# Minibinder substitutions at an acidic site on an immunity protein

A binder at this site has to cover exposed hydrophobic side chains while sitting next to loops rich in aspartate and glutamate, whose charges are costly to take out of water. The target is an Immunity protein 63 domain-containing protein from Verrucomicrobiota, possibly a single domain of it, and the binder is a 66-residue minibinder. All structures and binding effects described here come from computation, not from measurement.

Target sequence: MDLYHTTDMDGVSELNPDEARMEQLIAQLDMPHFEEADHPDLSLVHDPSGWTLTLYPSGIVTYENLEDEDDQPRFMTGILRAKALQLWKSLARGDIEGLNGLPWLRDEV

Starting binder: HLTEAEQYLIYFATVFNKALEKALEHIDKLENSSDEEIRKRLRKKIGRIIKSLDVLGNAYKKTAAQ

Here is the predicted structure of the unmutated complex.
């Protein structure tokens, strides 16, 4: 079992949440009171690798590695909640090659 | 022979130590960087790693207490 943790909009972290719990967390992106939280995003970190998927209410998803000091975050837009869940599940099982193969965008600068 | 619990404790410690080493590397880079955009990114990464250390440390304590 790989180690991974999520951090919610209030900064509360959980170790190895299951799929149903991930779904509950992702549903928070659509709640009408999310602007009262500490931050507008949710993240999942694959702890052995440092790869991180962050989900935003807008449908932006970022992908970055916490161990890389010079990394510009990769991103995709228009990601629906069901797809966001699948991305989180892929990272939780350590499918880094699969995630790296997706059509991520980068800032041009 | 290690028990399953001892294997998990070693695994938590291994992942924790790697994260700690990376946080220390980022702190060193932060202290030696004058570029404010680089400094902002490093502070963010350090903060995220500190959260990871907290989560892993708590998991270690719970497992060791059992």

Binder helix 1 runs from target L3 past P48 to the acidic loop around E67 and E69. Helix 2 meets the same loop and crosses the target strands bearing H5, L15 and S43. Each candidate makes substitutions in the working design, the best binder so far, which stays unchanged unless a candidate is carried forward.

## 1. K18→M and A59→Y

K18, in helix 1, hydrogen-bonds to the target's P48 backbone and forms a salt bridge with its E67. A59, in helix 2, grazes target L15. Following these substitutions, the target is predicted to be bound far worse than by the working design. No reliable binding arrangement emerges. Lost charge pairing or the bulk of tyrosine could be responsible.

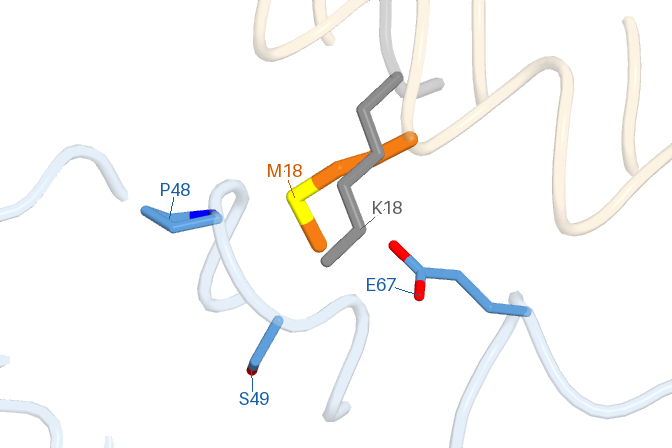
K18→M overlaid on the earlier pose near target P48, S49 and E67, with the old side chain gray, the new one orange and target residues blue. These views use one predicted model apiece and draw its polar contacts as dashes; the description keeps to bonds found in a majority of the models.

## 2. R48→K and S52→A

In helix 2, R48 hydrogen-bonds to target S43 and rests against L66, while S52 lightly contacts target H5, V45 and D47. Relative to the working design, the pair makes the computed interaction much weaker. The binder's placement becomes uncertain. Both a guanidinium group and a hydroxyl are removed, and this candidate cannot separate their effects.

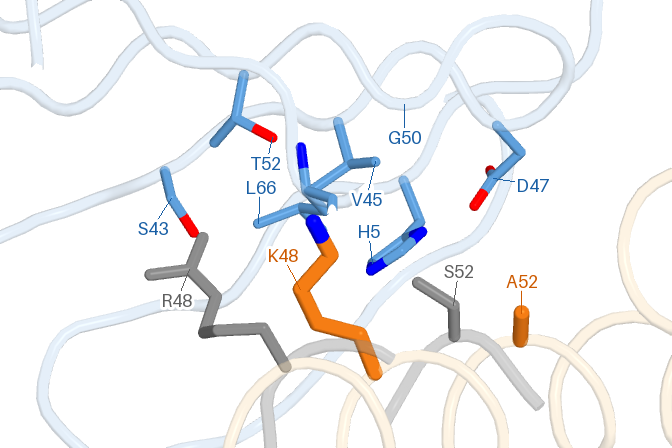
R48→K and S52→A overlaid on the earlier pose near target S43, D47 and L66.

## 3. H26→F

H26, in helix 1, hydrogen-bonds to the target's L66 backbone and lies against its E67 and E69. The binder carrying phenylalanine underperforms the working design in predicted binding. The new ring contacts target E67, D68 and E69 but cannot make the hydrogen bond, which suggests that packing alone is less useful on this polar loop.

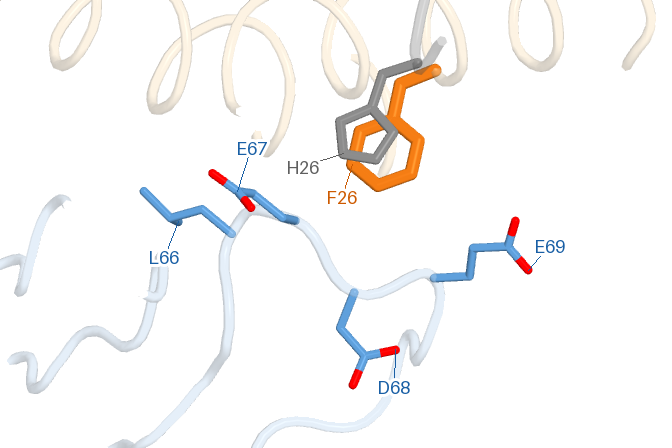
H26→F beside target L66, E67, D68 and E69.

## 4. K44→Y

K44, in helix 2, has no consistent contact with the target. With tyrosine here, the target is expected to be bound far better than by the working design, and K44→Y is carried forward.

The ring only brushes target E64 and L66. Elsewhere, binder Y11 gains a hydrogen bond to target D2 and binder K29 a salt bridge with target D70, while binder K45 loses its bond to the target's N65 backbone and its packing against D68. These mixed changes do not readily explain so large a gain.

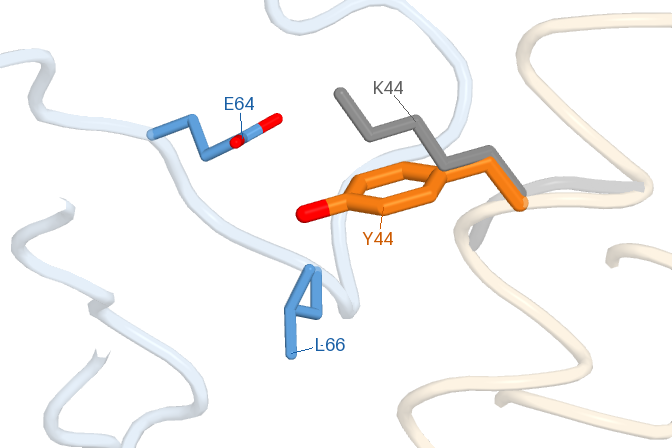
K44→Y beside target E64 and L66.

## 5. K45→Y

K45, in helix 2, now lies against target L66 and hydrogen-bonds to the backbone of D68 and D71. Tyrosine makes the modelled interaction much weaker than the working design's. No dependable pose results. Lysine's flexible chain and charged tip probably suit the loop's carbonyls in a way that a rigid, neutral ring cannot.

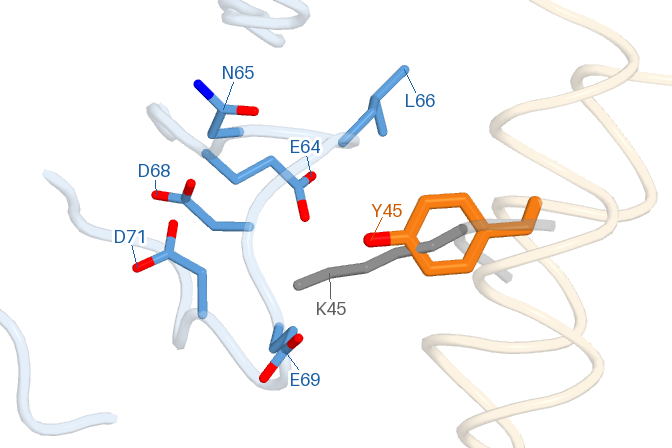
K45→Y beside target L66, D68 and D71.

## 6. K18→I

Binder K18 links the target's P48 backbone and E67 side chain. The isoleucine variant falls far short of the working design in predicted binding. I18 only skims target E67, and binder L56 loses its packing against target D47. The likely cause is that a short hydrocarbon side chain supplies neither the hydrogen bond nor the salt bridge.

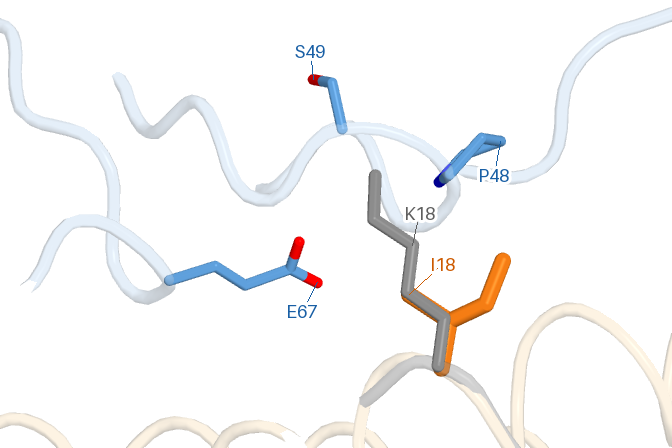
K18→I beside target P48, S49 and E67.

## 7. K45→H

Binder K45 holds the target's backbone at D68 and D71 and leans on its L66. Following the change to histidine, the target is predicted to be bound far worse than by the working design. The binder adopts a different pose, with H45 hydrogen-bonded to the backbone of target D38. Shorter and mostly neutral, histidine seems unable to keep the original hold on the loop.

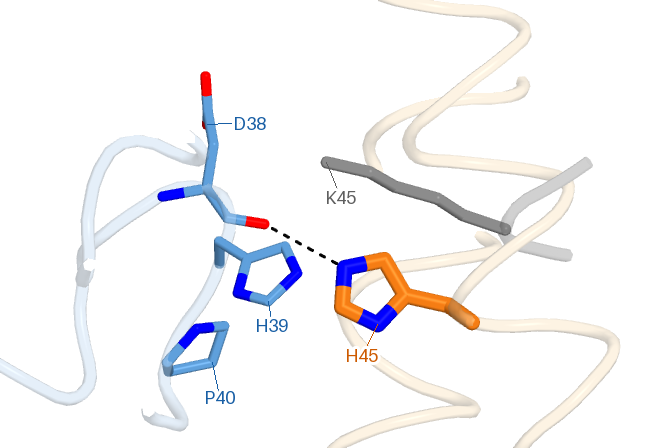
K45→H near target D38, H39 and P40, with the old binder overlaid on the new pose.

## 8. V55→E

V55, in helix 2, sits on the target's strand residues H5 and L15. Relative to the working design, glutamate greatly weakens the computed interaction. The binder cannot be placed with confidence. Pressing a carboxylate against this largely nonpolar patch would probably cost hydration with little in return.

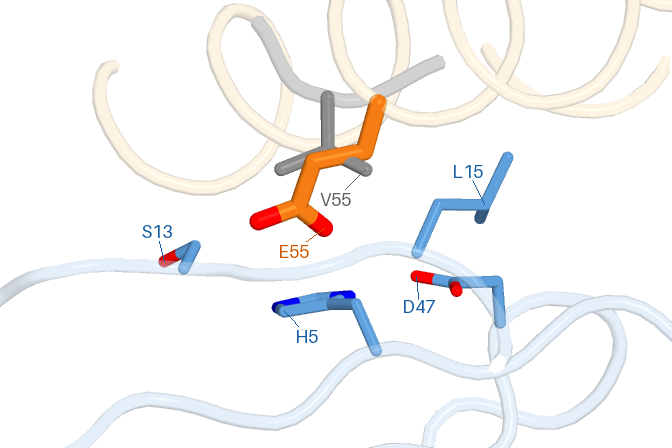
V55→E overlaid on the earlier pose near target H5, L15 and D47.

## 9. K51→V and L56→R

In helix 2, K51 hydrogen-bonds to the target's G11 backbone and contacts its S13, while L56 rests against target D47. The binder carrying both substitutions trails the working design by a wide margin in predicted binding. Its pose is unresolved, so neither change can be singled out. Putting arginine near an aspartate evidently does not ensure a gain.

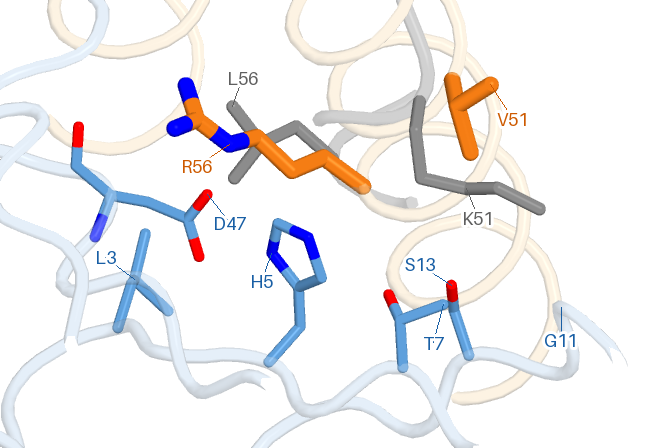
K51→V and L56→R overlaid on the earlier pose near target G11, S13 and D47.

## 10. F12→K

F12, in helix 1, makes hydrophobic contact with target L3. With lysine in its place, the target is expected to be bound much less well than by the working design. No trustworthy complex is obtained. Although the target is acidic overall, the local partner is a leucine, which probably needs a nonpolar neighbour.

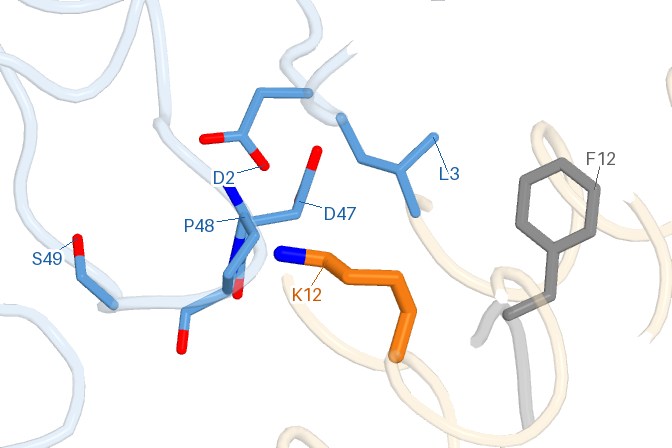
F12→K overlaid on the earlier pose near target D2, L3 and D47.

## 11. K18→H and S52→L

Binder K18 engages target P48 and E67, and binder S52 now hydrogen-bonds to target D47. Together, the substitutions make the modelled interaction far weaker than the working design's. The binder finds no well-defined position. Histidine may fail to replace the salt bridge, and leucine cannot donate a side-chain hydrogen bond, so either could contribute.

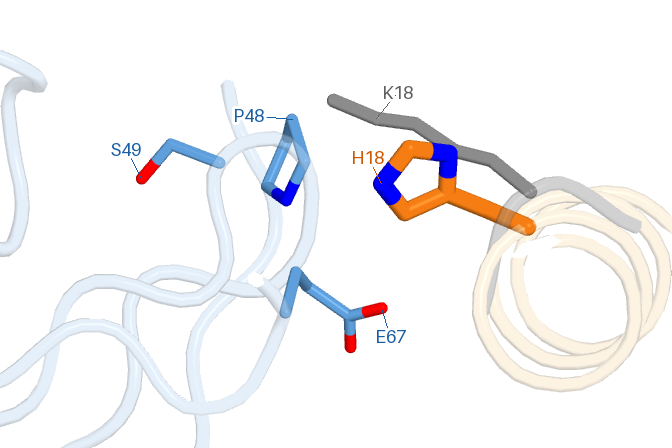
K18→H beside target P48, S49 and E67.

## 12. Y44→F

Binder Y44 makes glancing contact with target E64 and L66. The binder carrying phenylalanine greatly underperforms the working design in predicted binding. F44 keeps the same light contacts, so these do not explain the loss. Because only the hydroxyl is removed, that group appears to matter, perhaps as a polar partner for target E64.

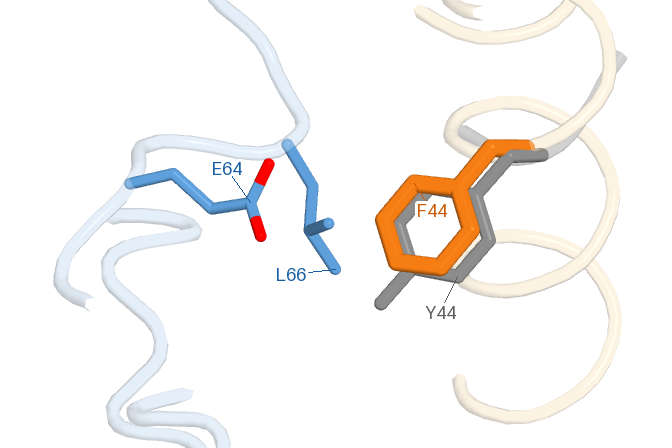
Y44→F beside target E64 and L66.

## 13. A5→K and K51→I

A5, in helix 1, has no lasting target contact, while binder K51 bonds to the target's G11 backbone and touches its S13. Following both substitutions, the target is predicted to be bound better than by the working design, and both are carried forward.

K5 also lacks a steady partner, and I51 trades the hydrogen bond for faint contacts with target H5, T7 and S13. Isoleucine may suit this strand surface while K5 preserves the binder's net charge, but neither is tested alone.

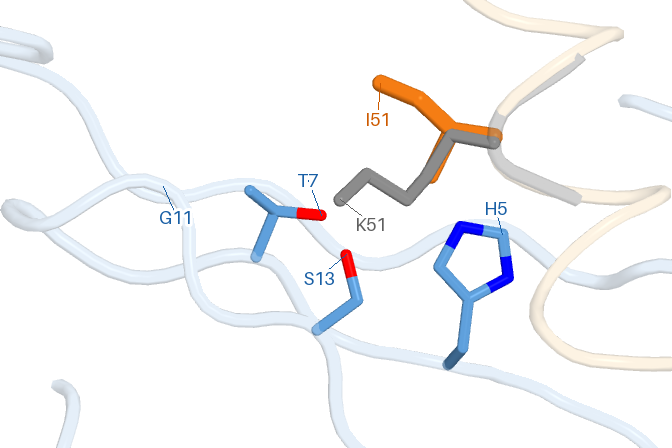
K51→I beside target H5, T7, G11 and S13.

## 14. K22→E

K22, in helix 1, lies along target E67. Relative to the working design, glutamate makes the computed interaction much weaker. E22 still touches target E67, binder L42 gains contact with target E69, and binder K45 regains its bond to the target's N65 backbone. Repulsion between the new carboxylate and the acidic loop probably outweighs these additions.

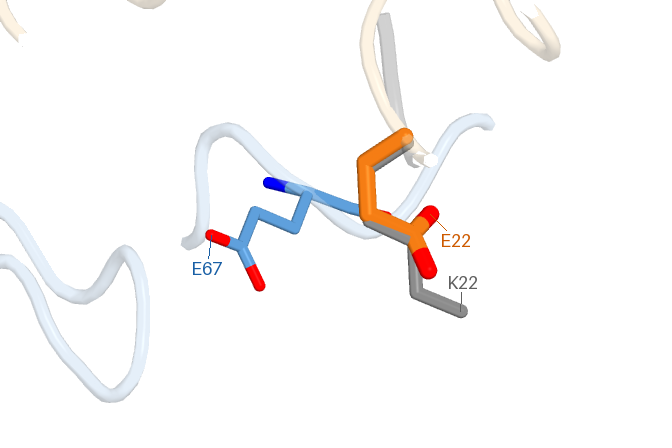
K22→E beside target E67.

## 15. F12→L

Binder F12 rests its ring against target L3. The binder carrying leucine outperforms the working design in predicted binding, and F12→L is carried forward. L12 keeps the same partner. Taken with the lysine variant, this suggests that the position needs hydrophobicity without needing a ring, although the contacts do not show why leucine is preferred.

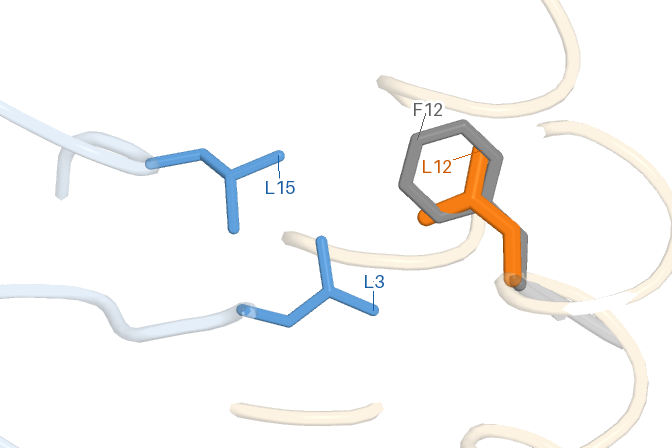
F12→L beside target L3 and L15.

## 16. K29→N and A59→T

K29, in helix 1, lies against target E69 and forms a salt bridge with it, while binder A59 just reaches target L15. After these substitutions, the target is expected to be bound far worse than by the working design. The resulting geometry is unreliable. Asparagine removes a charge pair, and both new residues favor helices less than those they replace, so the cause remains open.

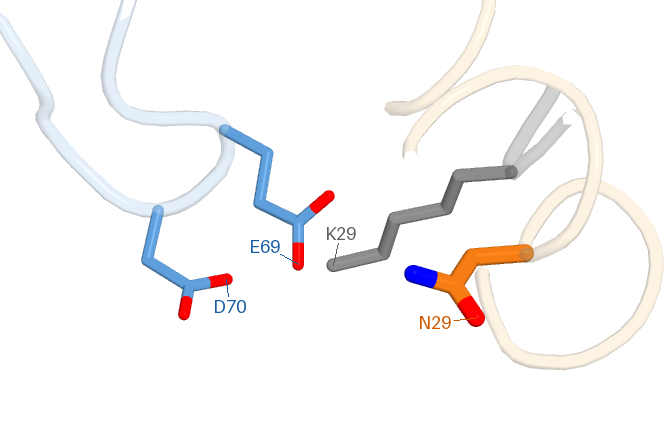
K29→N overlaid on the earlier pose near target E69 and D70.

## 17. K22→R and Y44→F

Binder K22 contacts target E67, and binder Y44 now both touches and hydrogen-bonds to target E64. The pair makes the modelled interaction weaker than the working design's.

R22 keeps the contact with target E67, whereas F44 loses the hydrogen bond and only grazes target E64 and L66. Binder Y8 gains contact with target L3, and binder K45 swaps its backbone bond to target D71 for one to N65. Given candidate 12, the missing hydroxyl is the likelier cause.

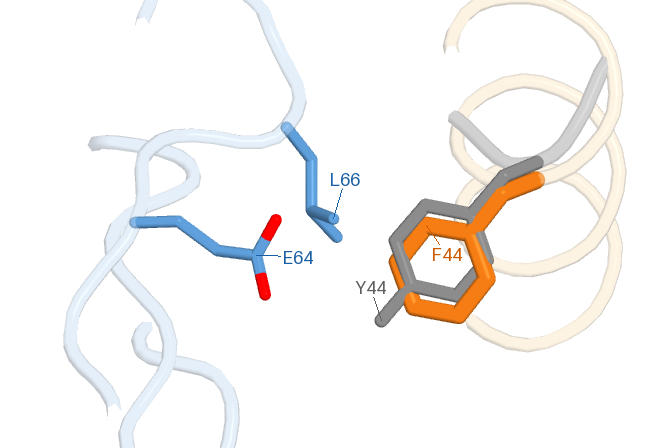
Y44→F beside target E64 and L66.

## 18. R48→K

Binder R48 hydrogen-bonds to target S43 and lies across L66. The binder carrying lysine roughly matches the working design in predicted binding, and R48 is retained. K48 reproduces both interactions, and binder Y8 picks up contact with target L3. Either long, basic side chain seems adequate. This points toward S52→A as the liability in candidate 2, though the surrounding sequence differs.

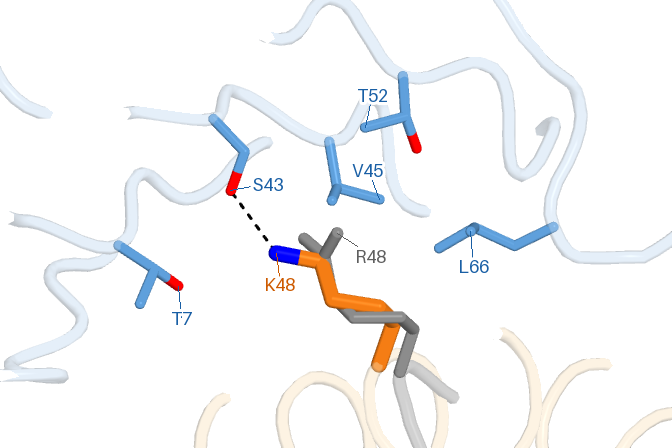
R48→K beside target S43, V45 and L66.

## 19. K45→T

Binder K45 reaches past target L66 to the backbone of D68 and D71. Following the change to threonine, the target is predicted to be bound far worse than by the working design. No convincing pose is found. As with tyrosine and histidine, the likely problem is the loss of a positive charge on a long, flexible arm.

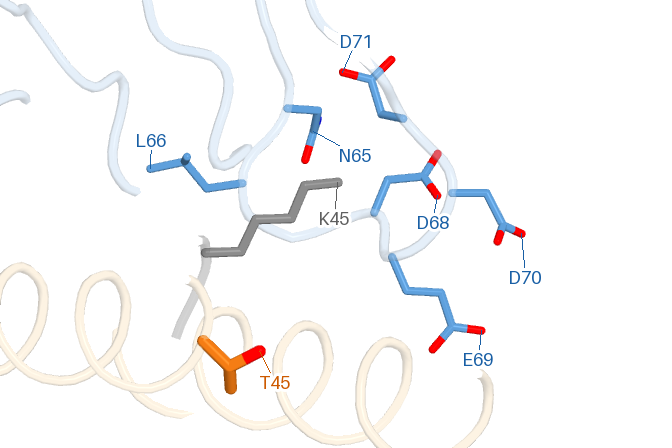
K45→T overlaid on the earlier pose near target L66, D68 and D71.

## The best design and what the predictions favor

The best design is candidate 15, which carries A5→K, F12→L, K44→Y and K51→I. It is predicted to bind far better than the starting binder, and its interface is modelled with confidence.

Final binder: HLTEKEQYLIYLATVFNKALEKALEHIDKLENSSDEEIRKRLRYKIGRIIISLDVLGNAYKKTAAQ

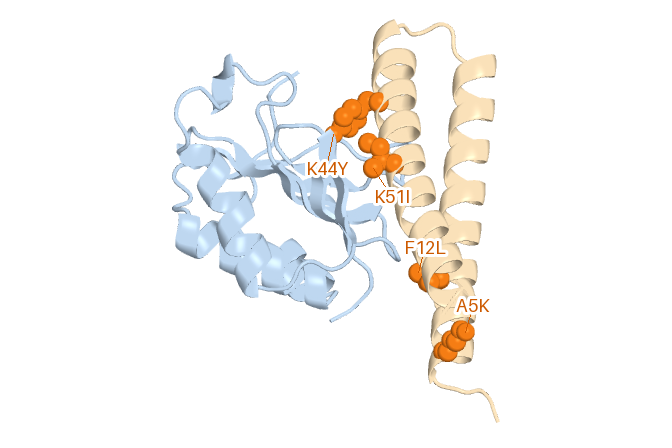
The final complex, with the target pale blue, the binder pale orange and side chains that differ from the start as orange spheres.

Along the acidic loop, the predictions favor long, positively charged side chains and hydrogen-bond donors. Binder K18, K29 and R41 form salt bridges with target E67, E69 and E64 respectively, and binder K22 lies beside target E67. Binder K45 and H26 bond to the loop's backbone, and at binder position 44 tyrosine is preferred to both lysine and phenylalanine. Further along helix 2, position 48 accepts arginine or lysine against target S43 and L66, while binder S52 offers a small hydroxyl partner to target D47.

Toward the other end of the interface, the predictions favor aliphatic side chains, with binder L12 against target L3 and binder V55 against target H5 and L15. Binder Y11, V15 and I49 add further packing, though they, like R41, are not varied here.

The changes to avoid are charges at binder positions 12 and 55, an acid at 22, neutral replacements for K18 or K45, and phenylalanine in place of the polar rings at 26 and 44. Predicted binding is best when positive charge faces the acidic loop and the hydrophobic patches keep nonpolar partners.